# Swaps in an antibody against protocadherin alpha-9

The target, a cadherin domain of human protocadherin alpha-9: QLHYSVPEEAEHGTFVGRIAQDLGLELAELVPRLFQLDSKGRGDLLEVNLQNGILFVNSRIDREELCGRSAECSIHLEVIVDRPLQVFHVDVEVKDINDNPPVF

The starting antibody Fv, numbered sequentially along each chain: VH: EVQLVESGGGLVQPGGSLRLSCAASGFTISDRFMHWVRQAPGKGLEWVAYIFTSVGYTSYADSVKGRFTISADTSKNTAYLQMNSLRAEDTAVYYCARAKRPLMASFGYWGQGTLVTVSS VL: DIQMTQSPSSLSASVGDRVTITCRASQSNYYRSAWYQQKPGKAPKLLIYSDSTLQSGVPSRFSGSRSGTDFTLTISSLQPEDFATYYCQQPSGSTFTFGQGTKVEIK

Every structure and outcome here is a computed prediction, untested by experiment.

## Heavy L103R

Heavy L103R is worth a look, because it is predicted to impair binding severely. In the starting design, our reference, this CDR-H3 leucine rests against target L34. Arginine may be too long and charged for that spot, but the mutant has no reliable pose to inspect.

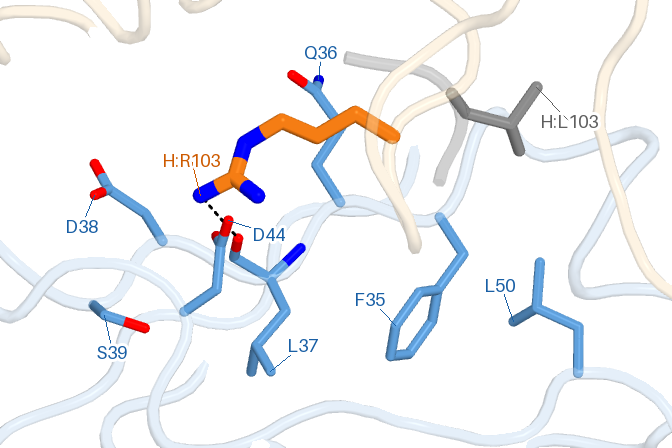
Heavy L103R near target F35, Q36, L37, D38, S39, D44 and L50, with the old side chain gray, the new one orange and the target blue. Here and below, any dashes link polar atoms that lie close in one sampled model; the discussion ignores those that don't recur across predictions.

## Heavy R32Y

Introducing heavy R32Y lowers predicted affinity sharply. This CDR-H1 arginine forms a salt bridge with target E47. Tyrosine cannot supply the charge, which may be why the model finds no convincing complex.

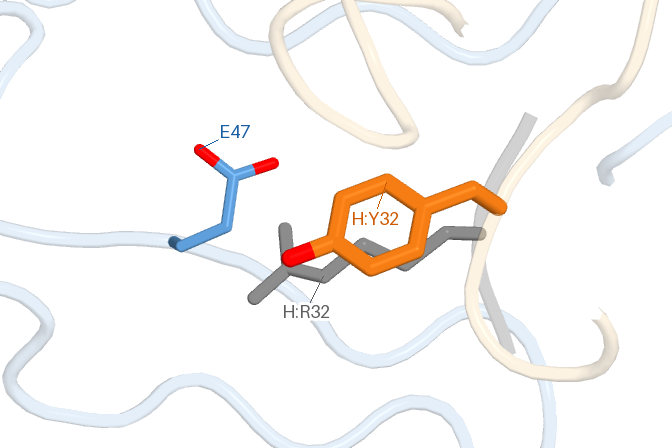
Heavy R32Y beside target E47.

## Heavy R32N + heavy K100D

Predicted binding with heavy R32N + K100D worsens greatly. We remove the R32 bridge to target E47 and put an acid where CDR-H3 K100 pairs with target D44. Repulsion is plausible, but the pose is uncertain and we cannot divide the blame.

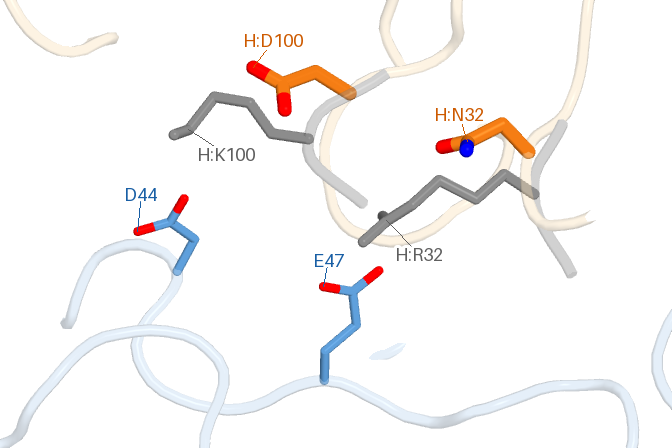
Heavy R32N + K100D with target D44 and E47.

## Heavy D31Q

Heavy D31Q leaves modelled binding about where it is. The CDR-H1 aspartate hydrogen-bonds to target N49 and lies against Q51; glutamine hydrogen-bonds to both. Elsewhere, light Y49 gains a bond to target D44, while heavy R101 loses one to the target L46 backbone. The trade looks even, and the reference stays.

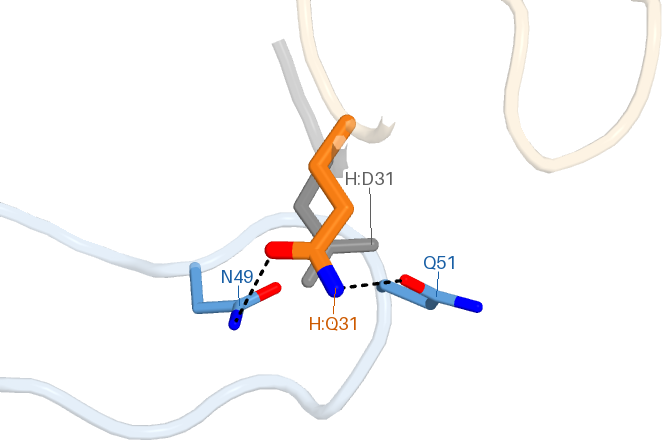
Heavy D31Q with target N49 and Q51.

## Heavy L103I + light Y49R

Introducing heavy L103I + light Y49R cuts predicted affinity steeply. One swap reshapes the side chain against target L34; the other replaces a framework tyrosine that grazes target G43 and D44. No dependable pose emerges, and either swap could be responsible.

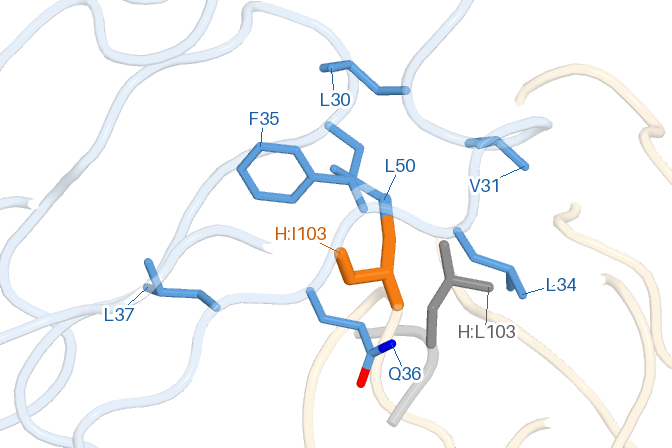
Heavy L103I among target L30, V31, L34, F35, Q36, L37 and L50.

## Light S50K

Computed binding with light S50K worsens. This CDR-L2 serine hydrogen-bonds to target D38. Lysine might seem a natural partner for an acid, yet the model cannot place this mutant with confidence. Perhaps only a short side chain fits, especially with light R32 already pairing with D38.

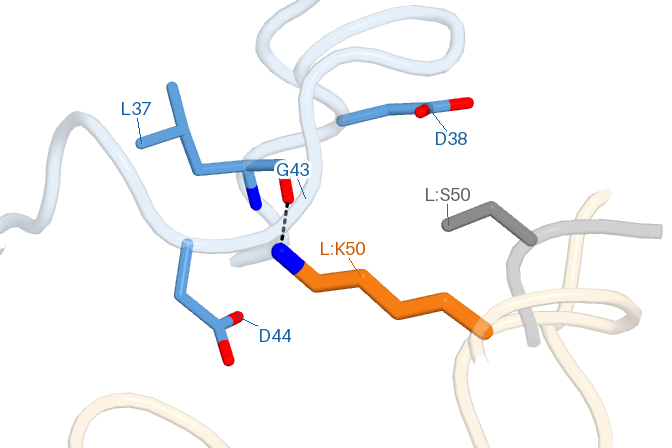
Light S50K near target L37, D38, G43 and D44.

## Light Y49G

Light Y49G deserves a look, because it badly impairs predicted binding. The tyrosine only brushes target G43 and D44, yet glycine leaves no trustworthy pose. Such faint contacts don't explain the loss; the ring may support neighbouring binder loops.

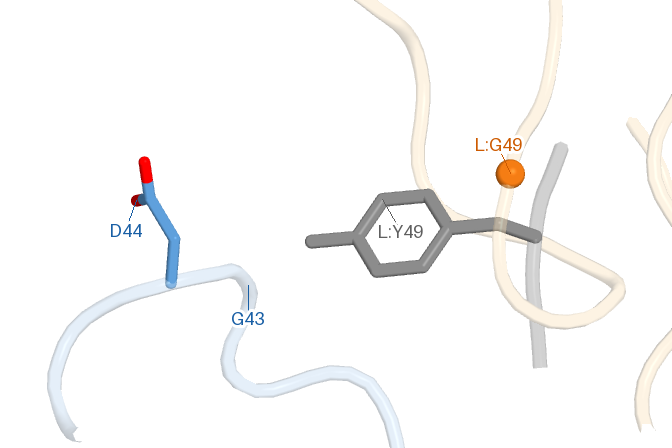
Light Y49G with target G43 and D44.

## Heavy D31Y

Introducing heavy D31Y raises predicted affinity, giving us a new reference. Tyrosine gives up the hydrogen bond to target N49 and lies against Q51. Heavy F52 and S54 lose touch with Q51, and light Y31 loses its bond to target D82. These losses don't explain a gain. Since glutamine made little difference, I suspect the ring matters more than removing the charge.

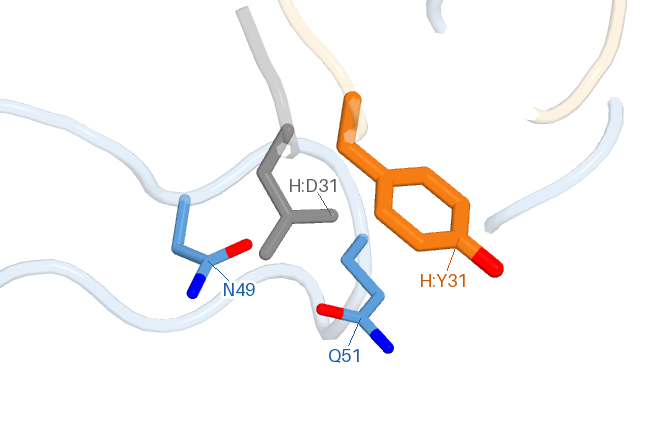
Heavy D31Y with target N49 and Q51.

## Heavy F52Y

Modelled binding with heavy F52Y worsens. The CDR-H2 phenylalanine touches target V31 and L50, whereas tyrosine keeps only V31. Heavy Y57 also loses its bond to the target A28 backbone. Heavy R101 gains a bridge to target E47 and light Y31 regains D82, apparently without compensating. In this setting, the added hydroxyl finds no partner.

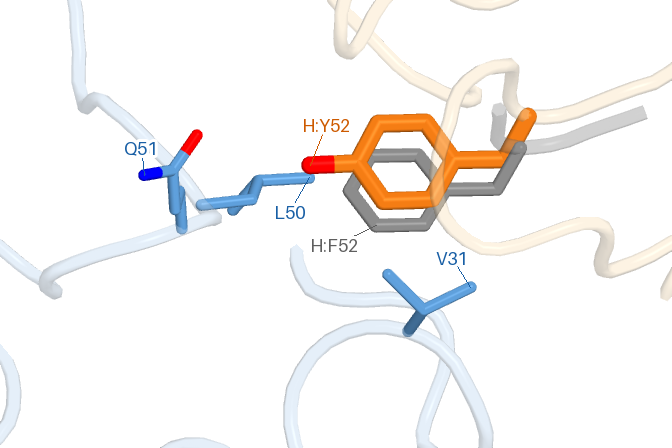
Heavy F52Y with target V31, L50 and Q51.

## Heavy A105T

Heavy A105T is predicted to impair binding heavily. This CDR-H3 alanine has no lasting target contact, and threonine merely skims target Q36. Around it, heavy R101 trades bonds to target S39 and G43 for a bridge to E47, and heavy M104 replaces L103 against target L34. The branched side chain probably disturbs the loop.

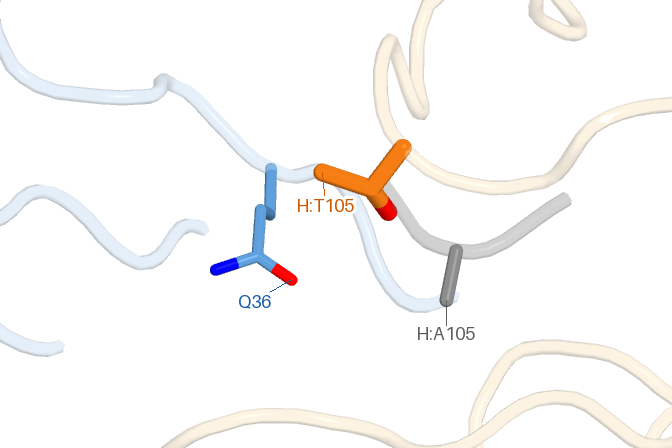
Heavy A105T near target Q36, with the old binder laid onto the new pose.

## Light S94G

Introducing light S94G lowers computed affinity. Serine and glycine at this CDR-L3 position both just graze target L34 and R83, and light Y30 even gains contact with target V87. The contacts offer no explanation, though glycine may loosen the loop.

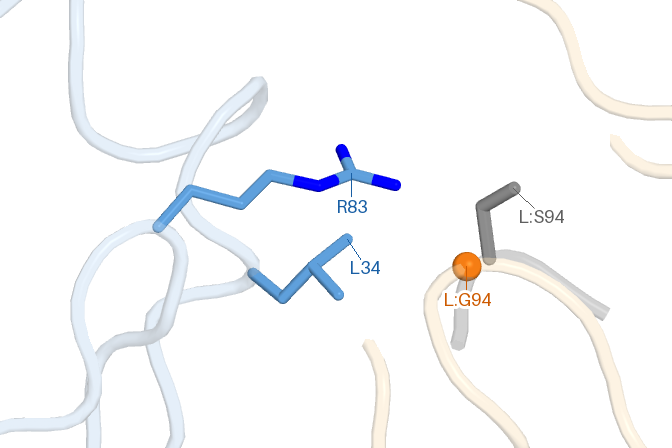
Light S94G with target L34 and R83.

## Light Y49N

Predicted binding with light Y49N worsens. In the current reference, this tyrosine hydrogen-bonds to target D44. Asparagine makes no stable contact, and the bridge from heavy K100 to D44 disappears too. Together with the glycine mutant, this suggests that the tyrosine's bulk helps organize this edge of the interface.

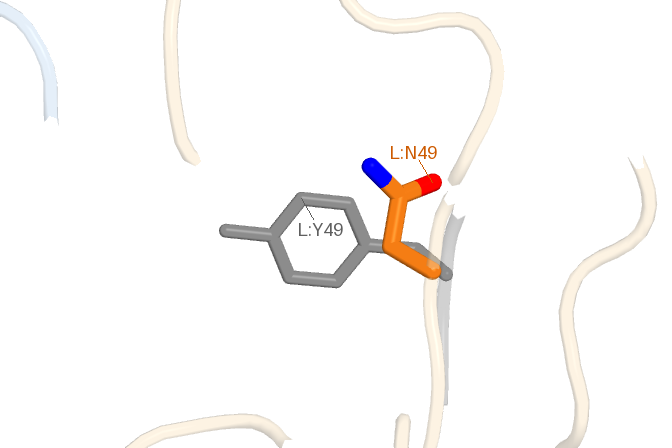
Light Y49N, with the old binder laid onto the new pose and no target residue close enough to draw.

## Heavy F33Y + heavy L103S

Heavy F33Y + L103S is worth a look, because it improves predicted binding, and both swaps enter the reference. In CDR-H1, tyrosine keeps phenylalanine's contact with target V31, hydrogen-bonds to its backbone and covers L34, which leucine 103 used to touch.

Serine 103 now sits against target Q36, pairs backbone to backbone with L37 and hydrogen-bonds to E47. Heavy R101 gains a bridge to E47, although its bond to target S39 goes, as do the contacts of heavy Y57 with target A28 and heavy M104 with Q36. A small polar residue may let CDR-H3 approach the target's strands where arginine could not, but we cannot credit either swap alone.

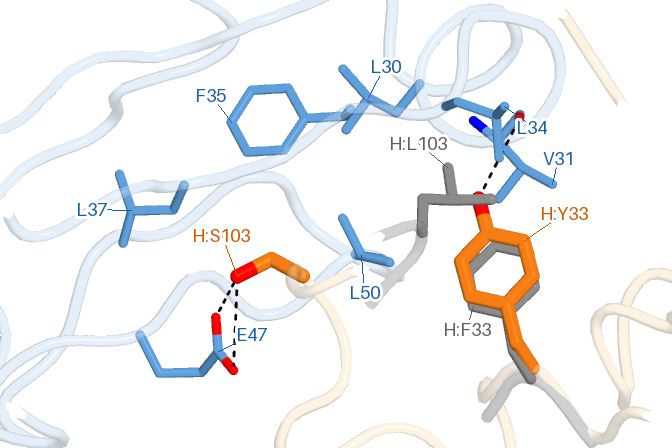
Heavy F33Y + L103S among target L30, V31, L34, F35, L37, E47 and L50, with the old binder laid onto the new pose.

## Heavy Y33V

Introducing heavy Y33V lowers predicted affinity drastically. Valine abandons target V31 and L34 and scarcely reaches L50. Heavy Y50 and M104 take up contact with V31, but heavy S103 loses its backbone pairing with target L37 and a bond to E47. The ring seems both to cover the hydrophobic patch and to position CDR-H3.

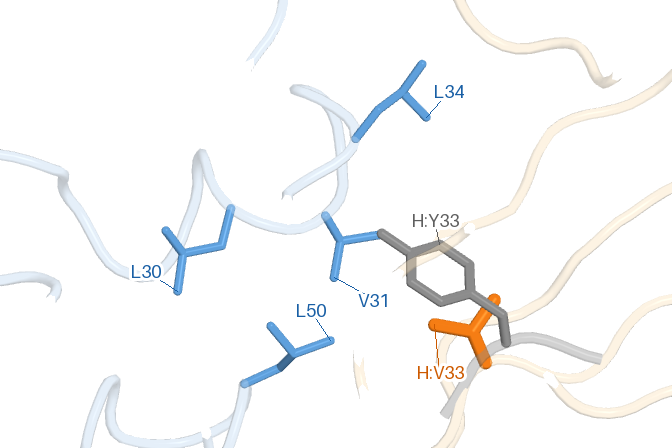
Heavy Y33V with target L30, V31, L34 and L50.

## Heavy F52Y

Computed binding with heavy F52Y improves on this background, and the mutant becomes the reference. Tyrosine now keeps both target V31 and L50 and adds a hydrogen bond to Q51. The same swap hurt before F33Y + L103S, so that pair presumably shifts the fit enough to give the hydroxyl a partner.

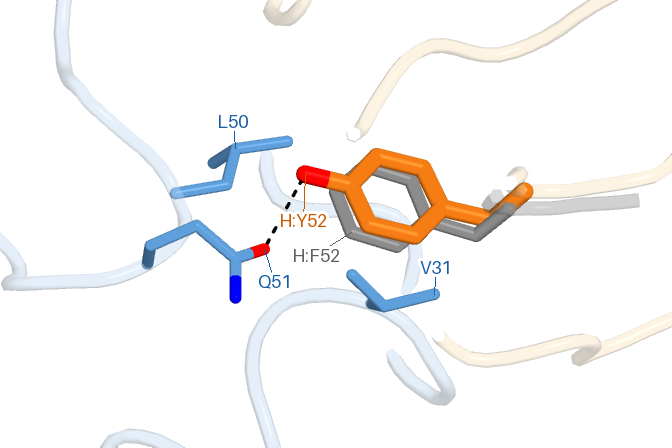
Heavy F52Y with target V31, L50 and Q51.

## Heavy Y50R

Heavy Y50R is expected to impair binding greatly. This CDR-H2 tyrosine leans on target L34, which arginine hardly reaches. Heavy Y33 loses L34 and its bond to the V31 backbone, and heavy S103 loses its backbone bond to target E47. New bonds from heavy R101 to target G43 and light Y49 to D44 don't rescue it. A charge probably unsettles this hydrophobic cluster.

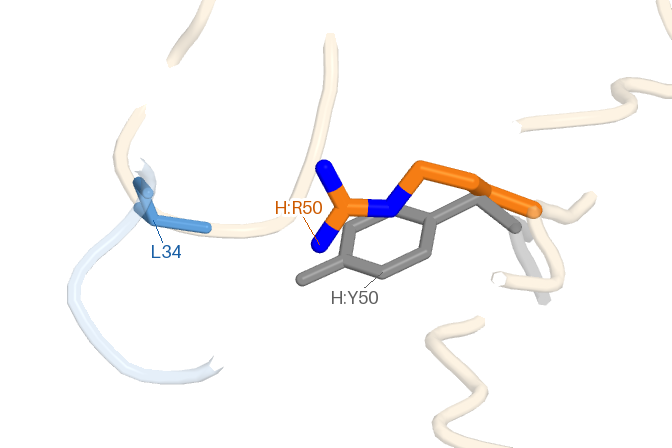
Heavy Y50R beside target L34.

## What this target wants

The best design carries heavy D31Y + F33Y + F52Y + L103S. It has a confidently modelled interface and is predicted to bind far better than the start.

Its sequence: VH: EVQLVESGGGLVQPGGSLRLSCAASGFTISYRYMHWVRQAPGKGLEWVAYIYTSVGYTSYADSVKGRFTISADTSKNTAYLQMNSLRAEDTAVYYCARAKRPSMASFGYWGQGTLVTVSS VL: DIQMTQSPSSLSASVGDRVTITCRASQSNYYRSAWYQQKPGKAPKLLIYSDSTLQSGVPSRFSGSRSGTDFTLTISSLQPEDFATYYCQQPSGSTFTFGQGTKVEIK

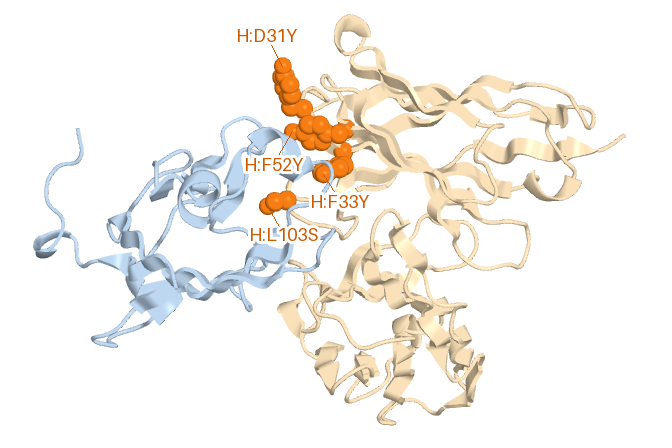
The final complex, target pale blue and binder pale orange, with side chains that differ from the start as orange spheres.

The predictions favor aromatic rings over target V31, P32, L34 and L50, supplied by heavy Y33, Y50, Y52 and Y57 and light F96, with heavy Y31 against target Q51. Tyrosine at heavy 52 pays off only in the setting where it also bonds to Q51.

They favor positive charge facing the target's acids: heavy K100 and R101 at D44 and E47, and light R32 at D38 and E78. Heavy R32, which bridges to E47 at the start, is also best kept. Small residues suit the approach to target Q36, L37 and D38: serine at heavy 103, paired with heavy Y33, alanine at heavy 105 and serine at light 50. Light Y30 and Y31 cover target D82, L85 and V87.

Finally, the predictions argue against arginine near target L34, lysine at light 50, extra bulk at heavy 105 and shrinking heavy Y33. They also favor keeping light Y49 and S94, however faint their contacts look.